# Fitting a minibinder to an immunity protein domain

An isoleucine flanked by two aspartates sits in a loop of the target, offering a binder a hydrophobic knob with negative charge on either side. The target is an Immunity protein 30 domain-containing protein from Thermoactinomycetaceae, and the sequence shown may be one domain of it.

Target sequence: MNCLYSRLKRLLEITESEEYDIDSRNYPLLEKKCEAMIGEIRGYLETSASKDEIEDIIKSYPAIVYLLRVDLAFDLFHQAFMLGSLDKDVIIAFARFIYAYGPDWDEESKRIEEFVAENKLEEAVKIALSVKYD

Starting minibinder, 75 residues: SEEEQRIFEEMKEAYKEAWKNAKSPEEKKKIKKAVEVLLRAFKKAKTDEQREKVKERLKADLKKIANGEPVLFLQ

The two are predicted to dock like this:
Amino acid sequence: MNCLYSRLKRLLEITESEEYDIDSRNYPLLEKKCEAMIGEIRGYLETSASKDEIEDIIKSYPAIVYLLRVDLAFDLFHQAFMLGSLDKDVIIAFARFIYAYGPDWDEESKRIEEFVAENKLEEAVKIALSVKYD
Amino acid sequence: SEEEQRIFEEMKEAYKEAWKNAKSPEEKKKIKKAVEVLLRAFKKAKTDEQREKVKERLKADLKKIANGEPVLFLQ
Repeated sequence: MNCLYSRLKRLLEITESEEYDIDSRNYPLLEKKCEAMIGEIRGYLETSASKDEIEDIIKSYPAIVYLLRVDLAFDLFHQAFMLGSLDKDVIIAFARFIYAYGPDWDEESKRIEEFVAENKLEEAVKIALSVKYD
Repeated sequence: SEEEQRIFEEMKEAYKEAWKNAKSPEEKKKIKKAVEVLLRAFKKAKTDEQREKVKERLKADLKKIANGEPVLFLQ
């Protein structure tokens, strides 16, 4: 059982609901609830989650990083890389993720994918870790 | 899908244009938030018609941000 995924799933039950909509009057309440849950998930991620848990989530459900709050999605990728992940699918997922959310990370995204194509995974991860979400 | 990818690339282009033209760090923060919210809505969409509506909403909200007009979810 993937304990990180179980925690993310509870968050997604809220964020995938029809009431989690920027035009809904309930949105501020739901966002506050999500903020508390994100704090707990971030704590688990930083103290307990394994590289394999994170990799499994990203590889089996790659859309998830686009459904999460962007800073939490960044934390997932970066924690995997800090724990030593060199998984090609995870690295490419990160490159595509920063292409989507970073208007000035197109070059980093391209360089990461180029290094993966050359099987230079350590170099790709070095670039990935240099990209920071402010 | 090919249509999903086309709509996404149009959203990315609108984002890059708004980012390039942003006049302040505060405007850039508003642009980032709008893209985050609406890209999530894009990924939740189940039809290309819904994806197209999300794209048009992003373009409209980015114009409001550029003009200094309020956008509801950024207040």

All structures and binding effects described here are computed, and none has been measured. Each mutant is made from the reference, the best design so far, and compared with it. Swaps are always in the binder and carry forward only when a mutant becomes the reference.

## Helix 2 and the isoleucine loop

How does V37A/R40Y/F73L fare? The binder's Val37 in helix 2 and Phe73 in a loop both touch target Ile22, while its Arg40 hydrogen-bonds to target Tyr20 and rests against Leu67.

It underperforms in silico. No reliable pose emerges, so the contacts cannot show which swap is responsible.

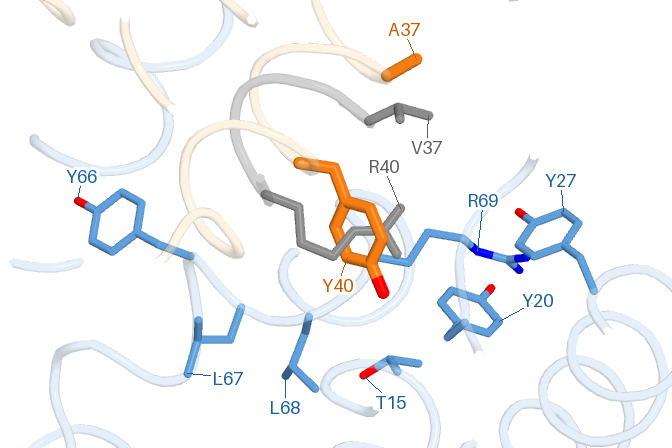
R40Y and V37A near target Tyr20, Tyr27 and Leu67, with old side chains gray, new ones orange and target residues blue. In every panel, a dashed line is a polar contact in that particular model; the text follows the consensus of the predictions, so the two can differ.

What happens when V37I alone adds a carbon to a side chain touching target Ile22?

The mutant is about level with the reference by the score. Ile37 meets the same partner, suggesting that the extra carbon fits but adds little.

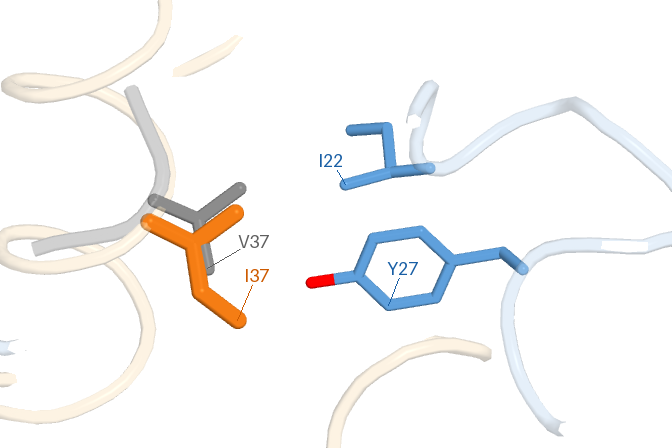
V37I beside target Ile22 and Tyr27.

What does L38R/K43F/K44V do in helix 2? Leu38 grazes target Ile22, Lys43 lies against target Tyr66, and Lys44 hydrogen-bonds to the target backbone at Thr15 and Tyr20.

The calculation has no clear preference. Arg38 forms a salt bridge with target Asp23, Phe43 stays on Tyr66, and Val44 trades hydrogen bonds for contact with target Leu67. Gains and losses may cancel.

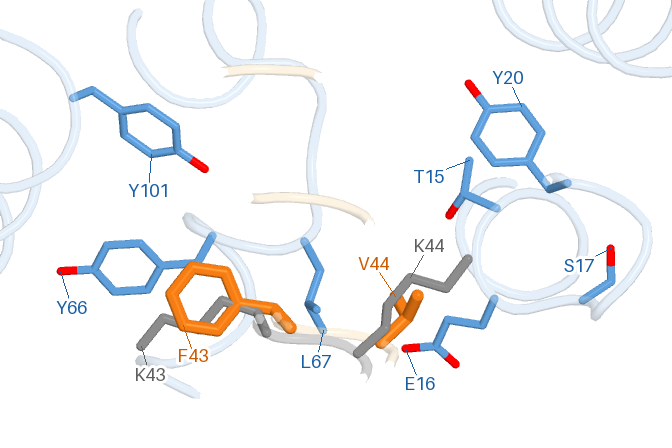
K44V and K43F near target Thr15, Tyr20, Tyr66 and Leu67.

## Helix 1 and the proline loop

Binder Phe8, in helix 1, rests on target Tyr99 and Ala100. What follows from F8M?

Performance in silico is about the same. Met8 finds no lasting partner, while binder Lys16 picks up target Pro103, so the ring appears replaceable.

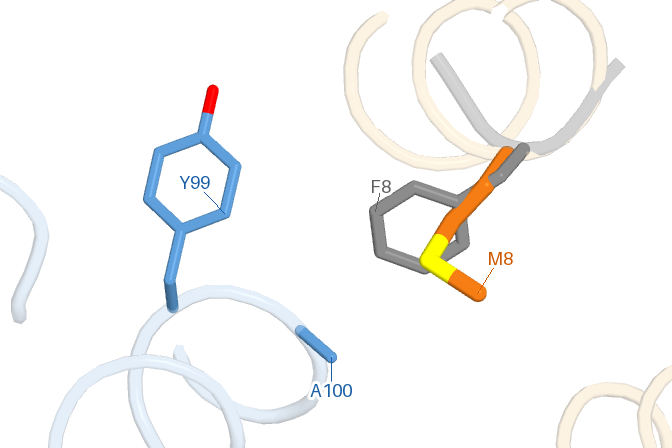
F8M beside target Tyr99 and Ala100.

Further along helix 1, Tyr15 touches target Tyr101 and Pro103 and hydrogen-bonds to the backbone of Tyr101. How does Y15S compare?

It is favored by the calculation and becomes the reference. Ser15 only brushes Pro103, but the binder's Lys32, Val35 and Glu36 gain contacts with target Asp104, Tyr101 and Tyr133, respectively. Removing the bulky ring may let helix 2 settle closer.

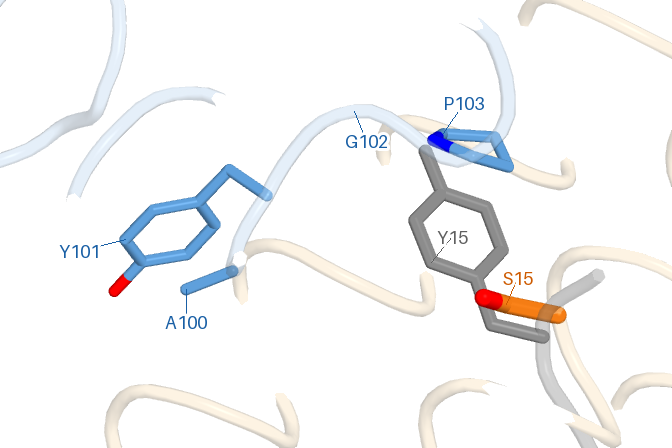
Y15S near target Tyr101, Gly102 and Pro103.

## Polar contacts across the site

What is the effect of R40V, at the helix 2 arginine that reaches target Tyr20 and Leu67?

The mutant is far inferior by the score and cannot be placed with confidence. Valine probably lacks the reach and hydrogen bonding that arginine supplies.

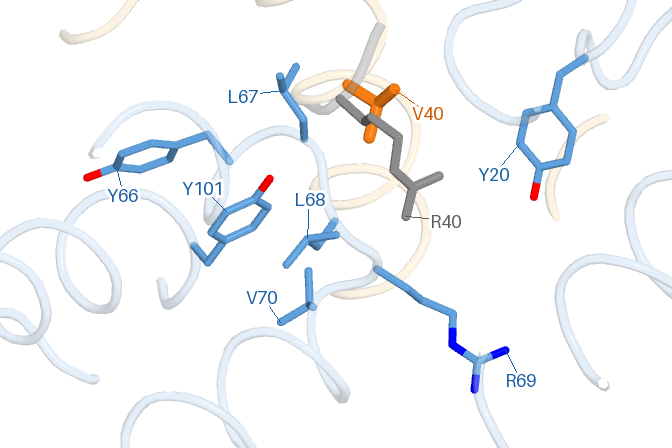
R40V among target Tyr20, Tyr66, Leu67 and Arg69.

How does helix 1 respond to F8W/E9P/K16I? Phe8 touches target Tyr99 and Ala100, Glu9 hydrogen-bonds to Tyr99, and Lys16 pairs with target Asp106.

The calculation strongly disfavors it and yields no dependable pose. Proline can disrupt a helix, and isoleucine cannot form a salt bridge, but no swap is tested alone.

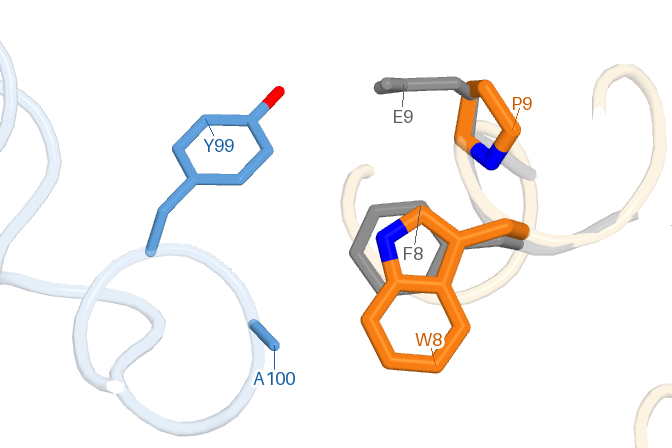
F8W and E9P, laid onto the earlier design's pose, beside target Tyr99 and Ala100.

## Around the target's Ile22

Binder Ala41, in helix 2, has no steady target partner. What does A41Q do?

It outperforms the reference in silico by a wide margin and replaces it. Gln41 lies against target Asp21 and Ile22, hydrogen-bonding to the former and to the backbone of the latter, although binder Val37 loses its packing there. The amide seems well matched to the loop's polar groups.

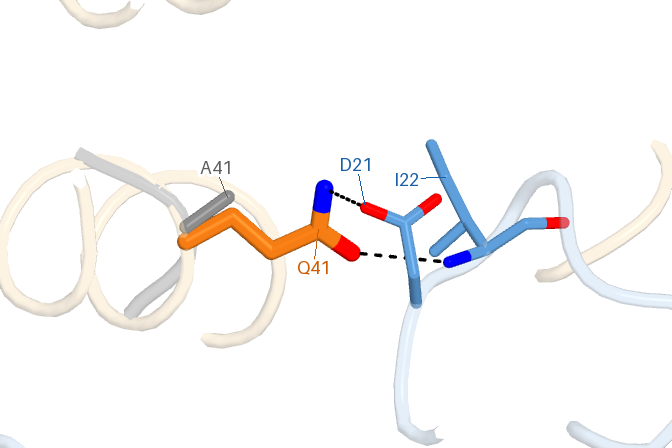
A41Q beside target Asp21 and Ile22.

What if F73L alone replaces the binder's loop ring that covers target Ile22?

This swap is heavily disfavored by the calculation. Leu73 scarcely reaches Ile22, and binder Gln41 loses its backbone hydrogen bond there. A large ring may both bury the isoleucine and steady the neighboring polar contact.

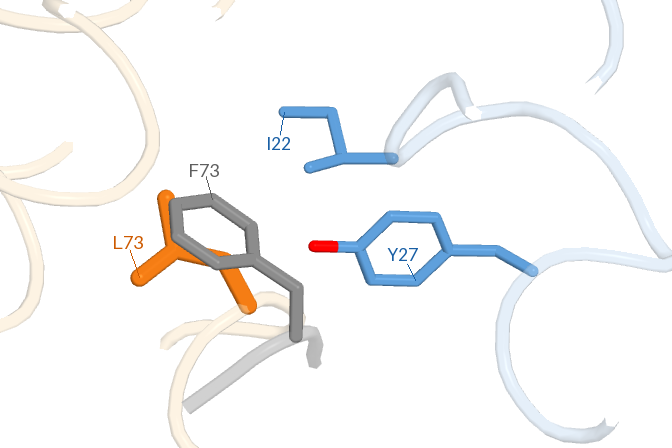
F73L near target Ile22 and Tyr27.

Where does F8V/K32M/Q41F land? Phe8 rests on target Tyr99 and Ala100, Lys32 in helix 2 pairs with target Asp104, and Gln41 bonds to target Asp21 and Ile22.

By the score, it is far inferior. Val8 loses steady contact, Met32 touches target Trp105 and Tyr133 without a salt bridge, and Phe41 spreads over the Ile22 loop without hydrogen bonds. Added packing apparently cannot repay the combined losses.

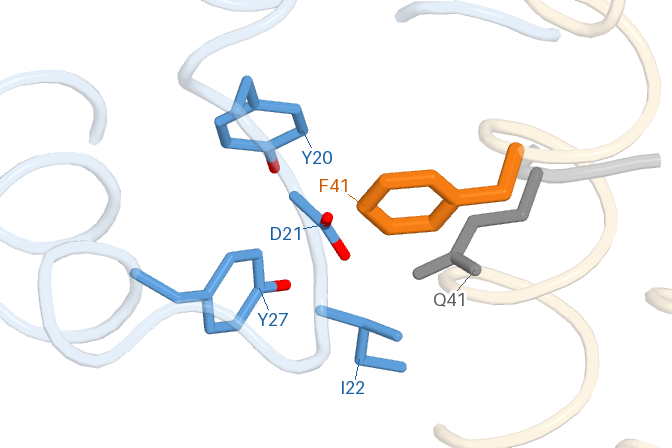
Q41F among target Tyr20, Asp21, Ile22 and Tyr27.

In helix 3, binder Arg57 touches target Ile22 and forms a salt bridge with Asp23. How does R57M perform?

It underperforms severely in silico. Met57 still touches Ile22, which points to the missing charge pair as the likely cost.

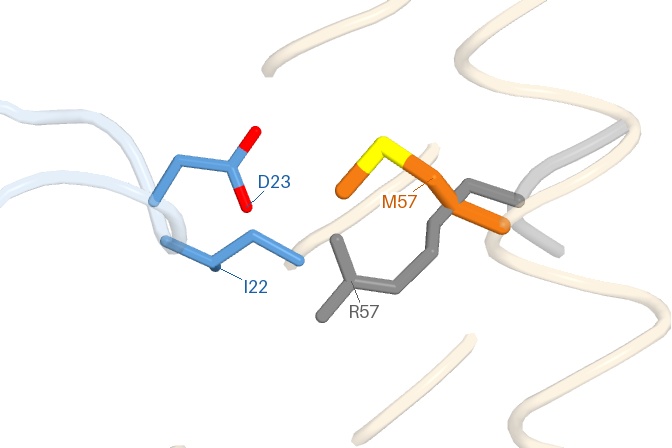
R57M beside target Ile22 and Asp23.

## Helix 2 and the target's aromatic patch

What comes of L39V/Q41Y/K43V? Leu39 sits on target Ala100 and Tyr101, Gln41 bonds to target Asp21 and Ile22, and Lys43 meets target Tyr66.

The combination is strongly disfavored by the calculation. Val39 loses Ala100, Tyr41 keeps the Ile22 backbone bond but loses Asp21, and Val43 adds target Leu67. Binder Arg40 also leaves target Tyr20, so the swaps may jointly shift the helix.

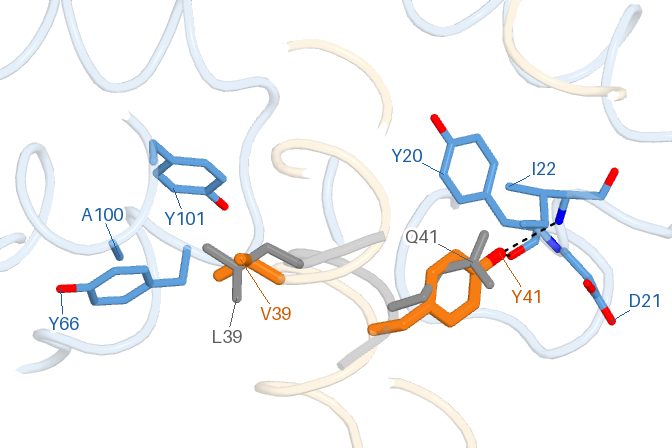
Q41Y and L39V near target Asp21, Ile22, Ala100 and Tyr101.

How does L39Y alone fare at the position facing target Ala100 and Tyr101?

It is inferior by the score. Tyr39 keeps both partners and adds target Tyr66, but binder Lys32 slips off target Pro103. The rigid ring may be too bulky here.

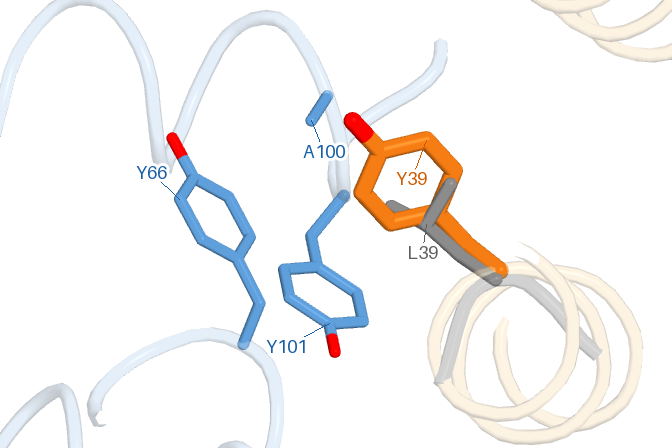
L39Y among target Tyr66, Ala100 and Tyr101.

What about E9M/K32R/L39M? Glu9 hydrogen-bonds to target Tyr99, Lys32 contacts target Pro103, Asp104 and Trp105, and Leu39 touches target Ala100 and Tyr101.

This mutant outperforms in silico and becomes the reference. Met9 only grazes Tyr99, Arg32 keeps the Asp104 salt bridge and Trp105 contact, and Met39 retains Tyr101. These contacts do not explain the gain, and no single swap can be credited.

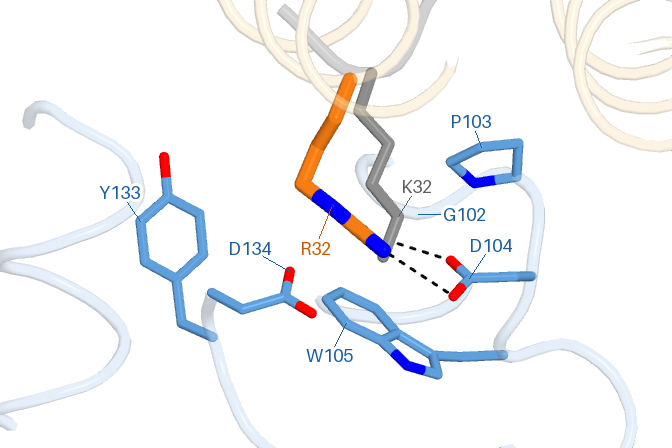
K32R near target Pro103, Asp104 and Trp105.

How does R32K/E36K/K43R compare? Arg32 pairs with target Asp104, Glu36 touches target Val70 and Tyr101 and hydrogen-bonds to Tyr133, and Lys43 rests on target Tyr66.

It underperforms greatly in silico, with no trustworthy pose. Reversing the charge at binder position 36, near target Arg69, is a plausible cause, though the other swaps may contribute.

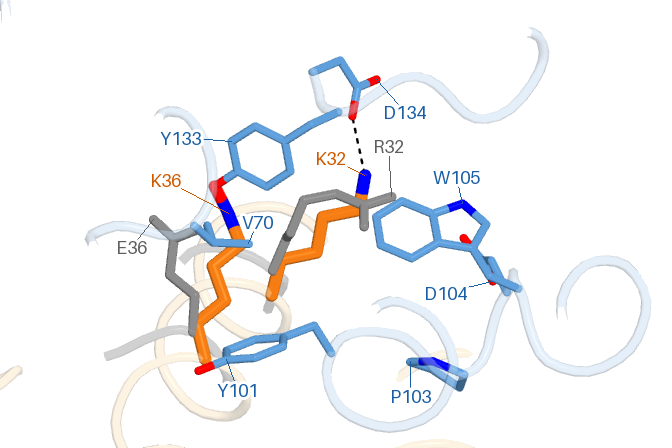
E36K and R32K near target Val70, Asp104 and Tyr133.

## The surface around the target's Tyr20 and Ile22

What does F73W do to the binder loop's contact with target Ile22?

The mutant roughly ties by the score, so Phe73 stays. Trp73 also lies against Ile22, suggesting room for a larger ring but no reward for it.

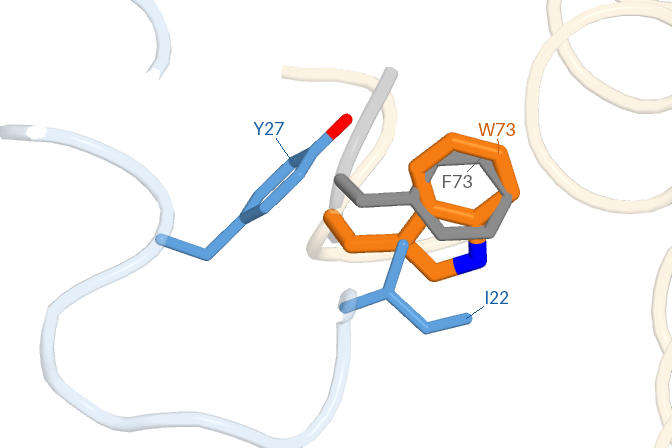
F73W beside target Ile22 and Tyr27.

How does R40Q/K44L/F73Y perform? Arg40 bonds to target Tyr20, Lys44 bonds to the target backbone at Thr15, Ser17 and Tyr20, and Phe73 covers target Ile22.

The calculation disfavors it by a large margin. Gln40 bonds instead to the backbone of target Leu67, Leu44 merely rests on Thr15 and Tyr20, and Tyr73 keeps Ile22. The hydrogen bonds lost around Tyr20 probably matter, though the swaps are not separated.

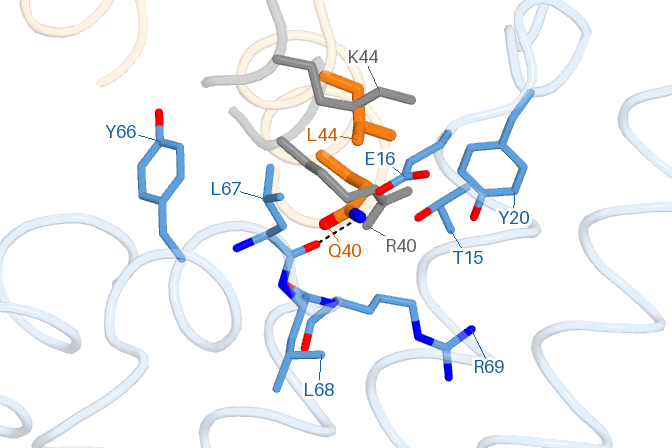
R40Q and K44L near target Thr15, Tyr20 and Leu67.

What happens with R40K, which keeps the positive charge facing target Tyr20 and Leu67?

It is far inferior by the score. Lys40 only skims its neighbors, and binder Gln41 loses its hydrogen bond to target Asp21. Arginine's flat guanidinium group seems to provide something that charge alone does not.

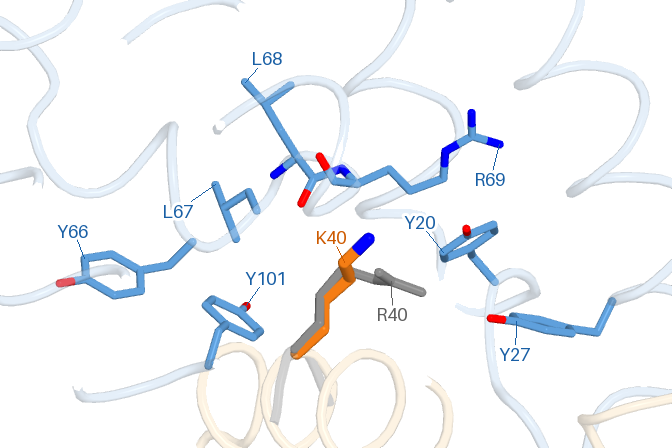
R40K among target Tyr20, Tyr66, Leu67 and Arg69.

Binder Val37 now only brushes target Ile22 and Tyr27. What results from V37F?

The mutant underperforms sharply in silico. Phe37 finds no stable partner, and binder Arg40 loses its hold on target Tyr20, perhaps because the ring crowds it aside.

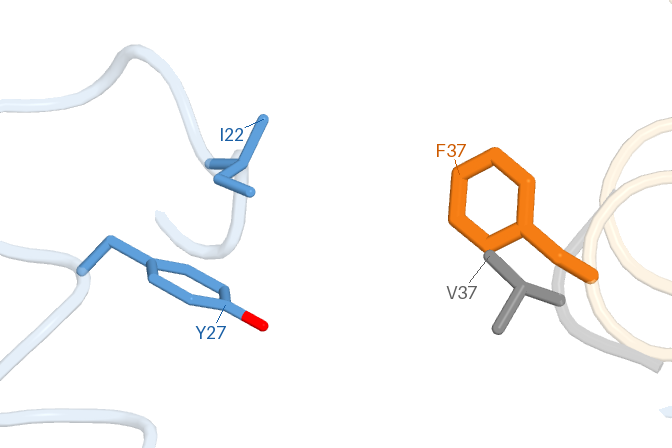
V37F beside target Ile22 and Tyr27.

## The whole interface

The best design carries E9M/Y15S/K32R/L39M/A41Q and is far superior to the start by the score, with a confidently predicted interface.

Final sequence: SEEEQRIFMEMKEASKEAWKNAKSPEEKKKIRKAVEVLMRQFKKAKTDEQREKVKERLKADLKKIANGEPVLFLQ

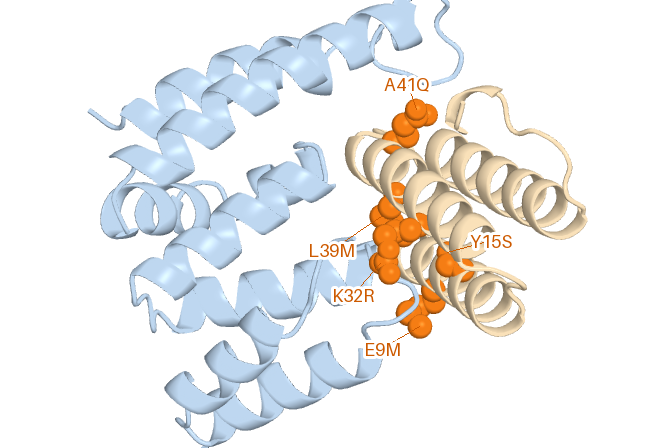
The final complex, with the target pale blue, the binder pale orange and side chains that differ from the start as orange spheres.

The predictions favor a binder that surrounds the target's Ile22 loop with both packing and polar contacts. That means glutamine at 41 for target Asp21 and the Ile22 backbone, arginine at 57 for Asp23, arginine at 40 for Tyr20, and phenylalanine or tryptophan at 73 over Ile22.

Across the site, the favored design meets target Asp104 and Asp106 with positive side chains at 32, 12 and 16, and target Tyr133 with glutamate at 36, although none of these is tested alone. Serine is preferred to tyrosine at binder position 15, leucine or methionine suits 39, and 8 tolerates methionine.

The predictions argue against aromatic bulk at binder positions 37 and 39, shrinking 73 to leucine, removing the charge at 57, and replacing Arg40, even with lysine.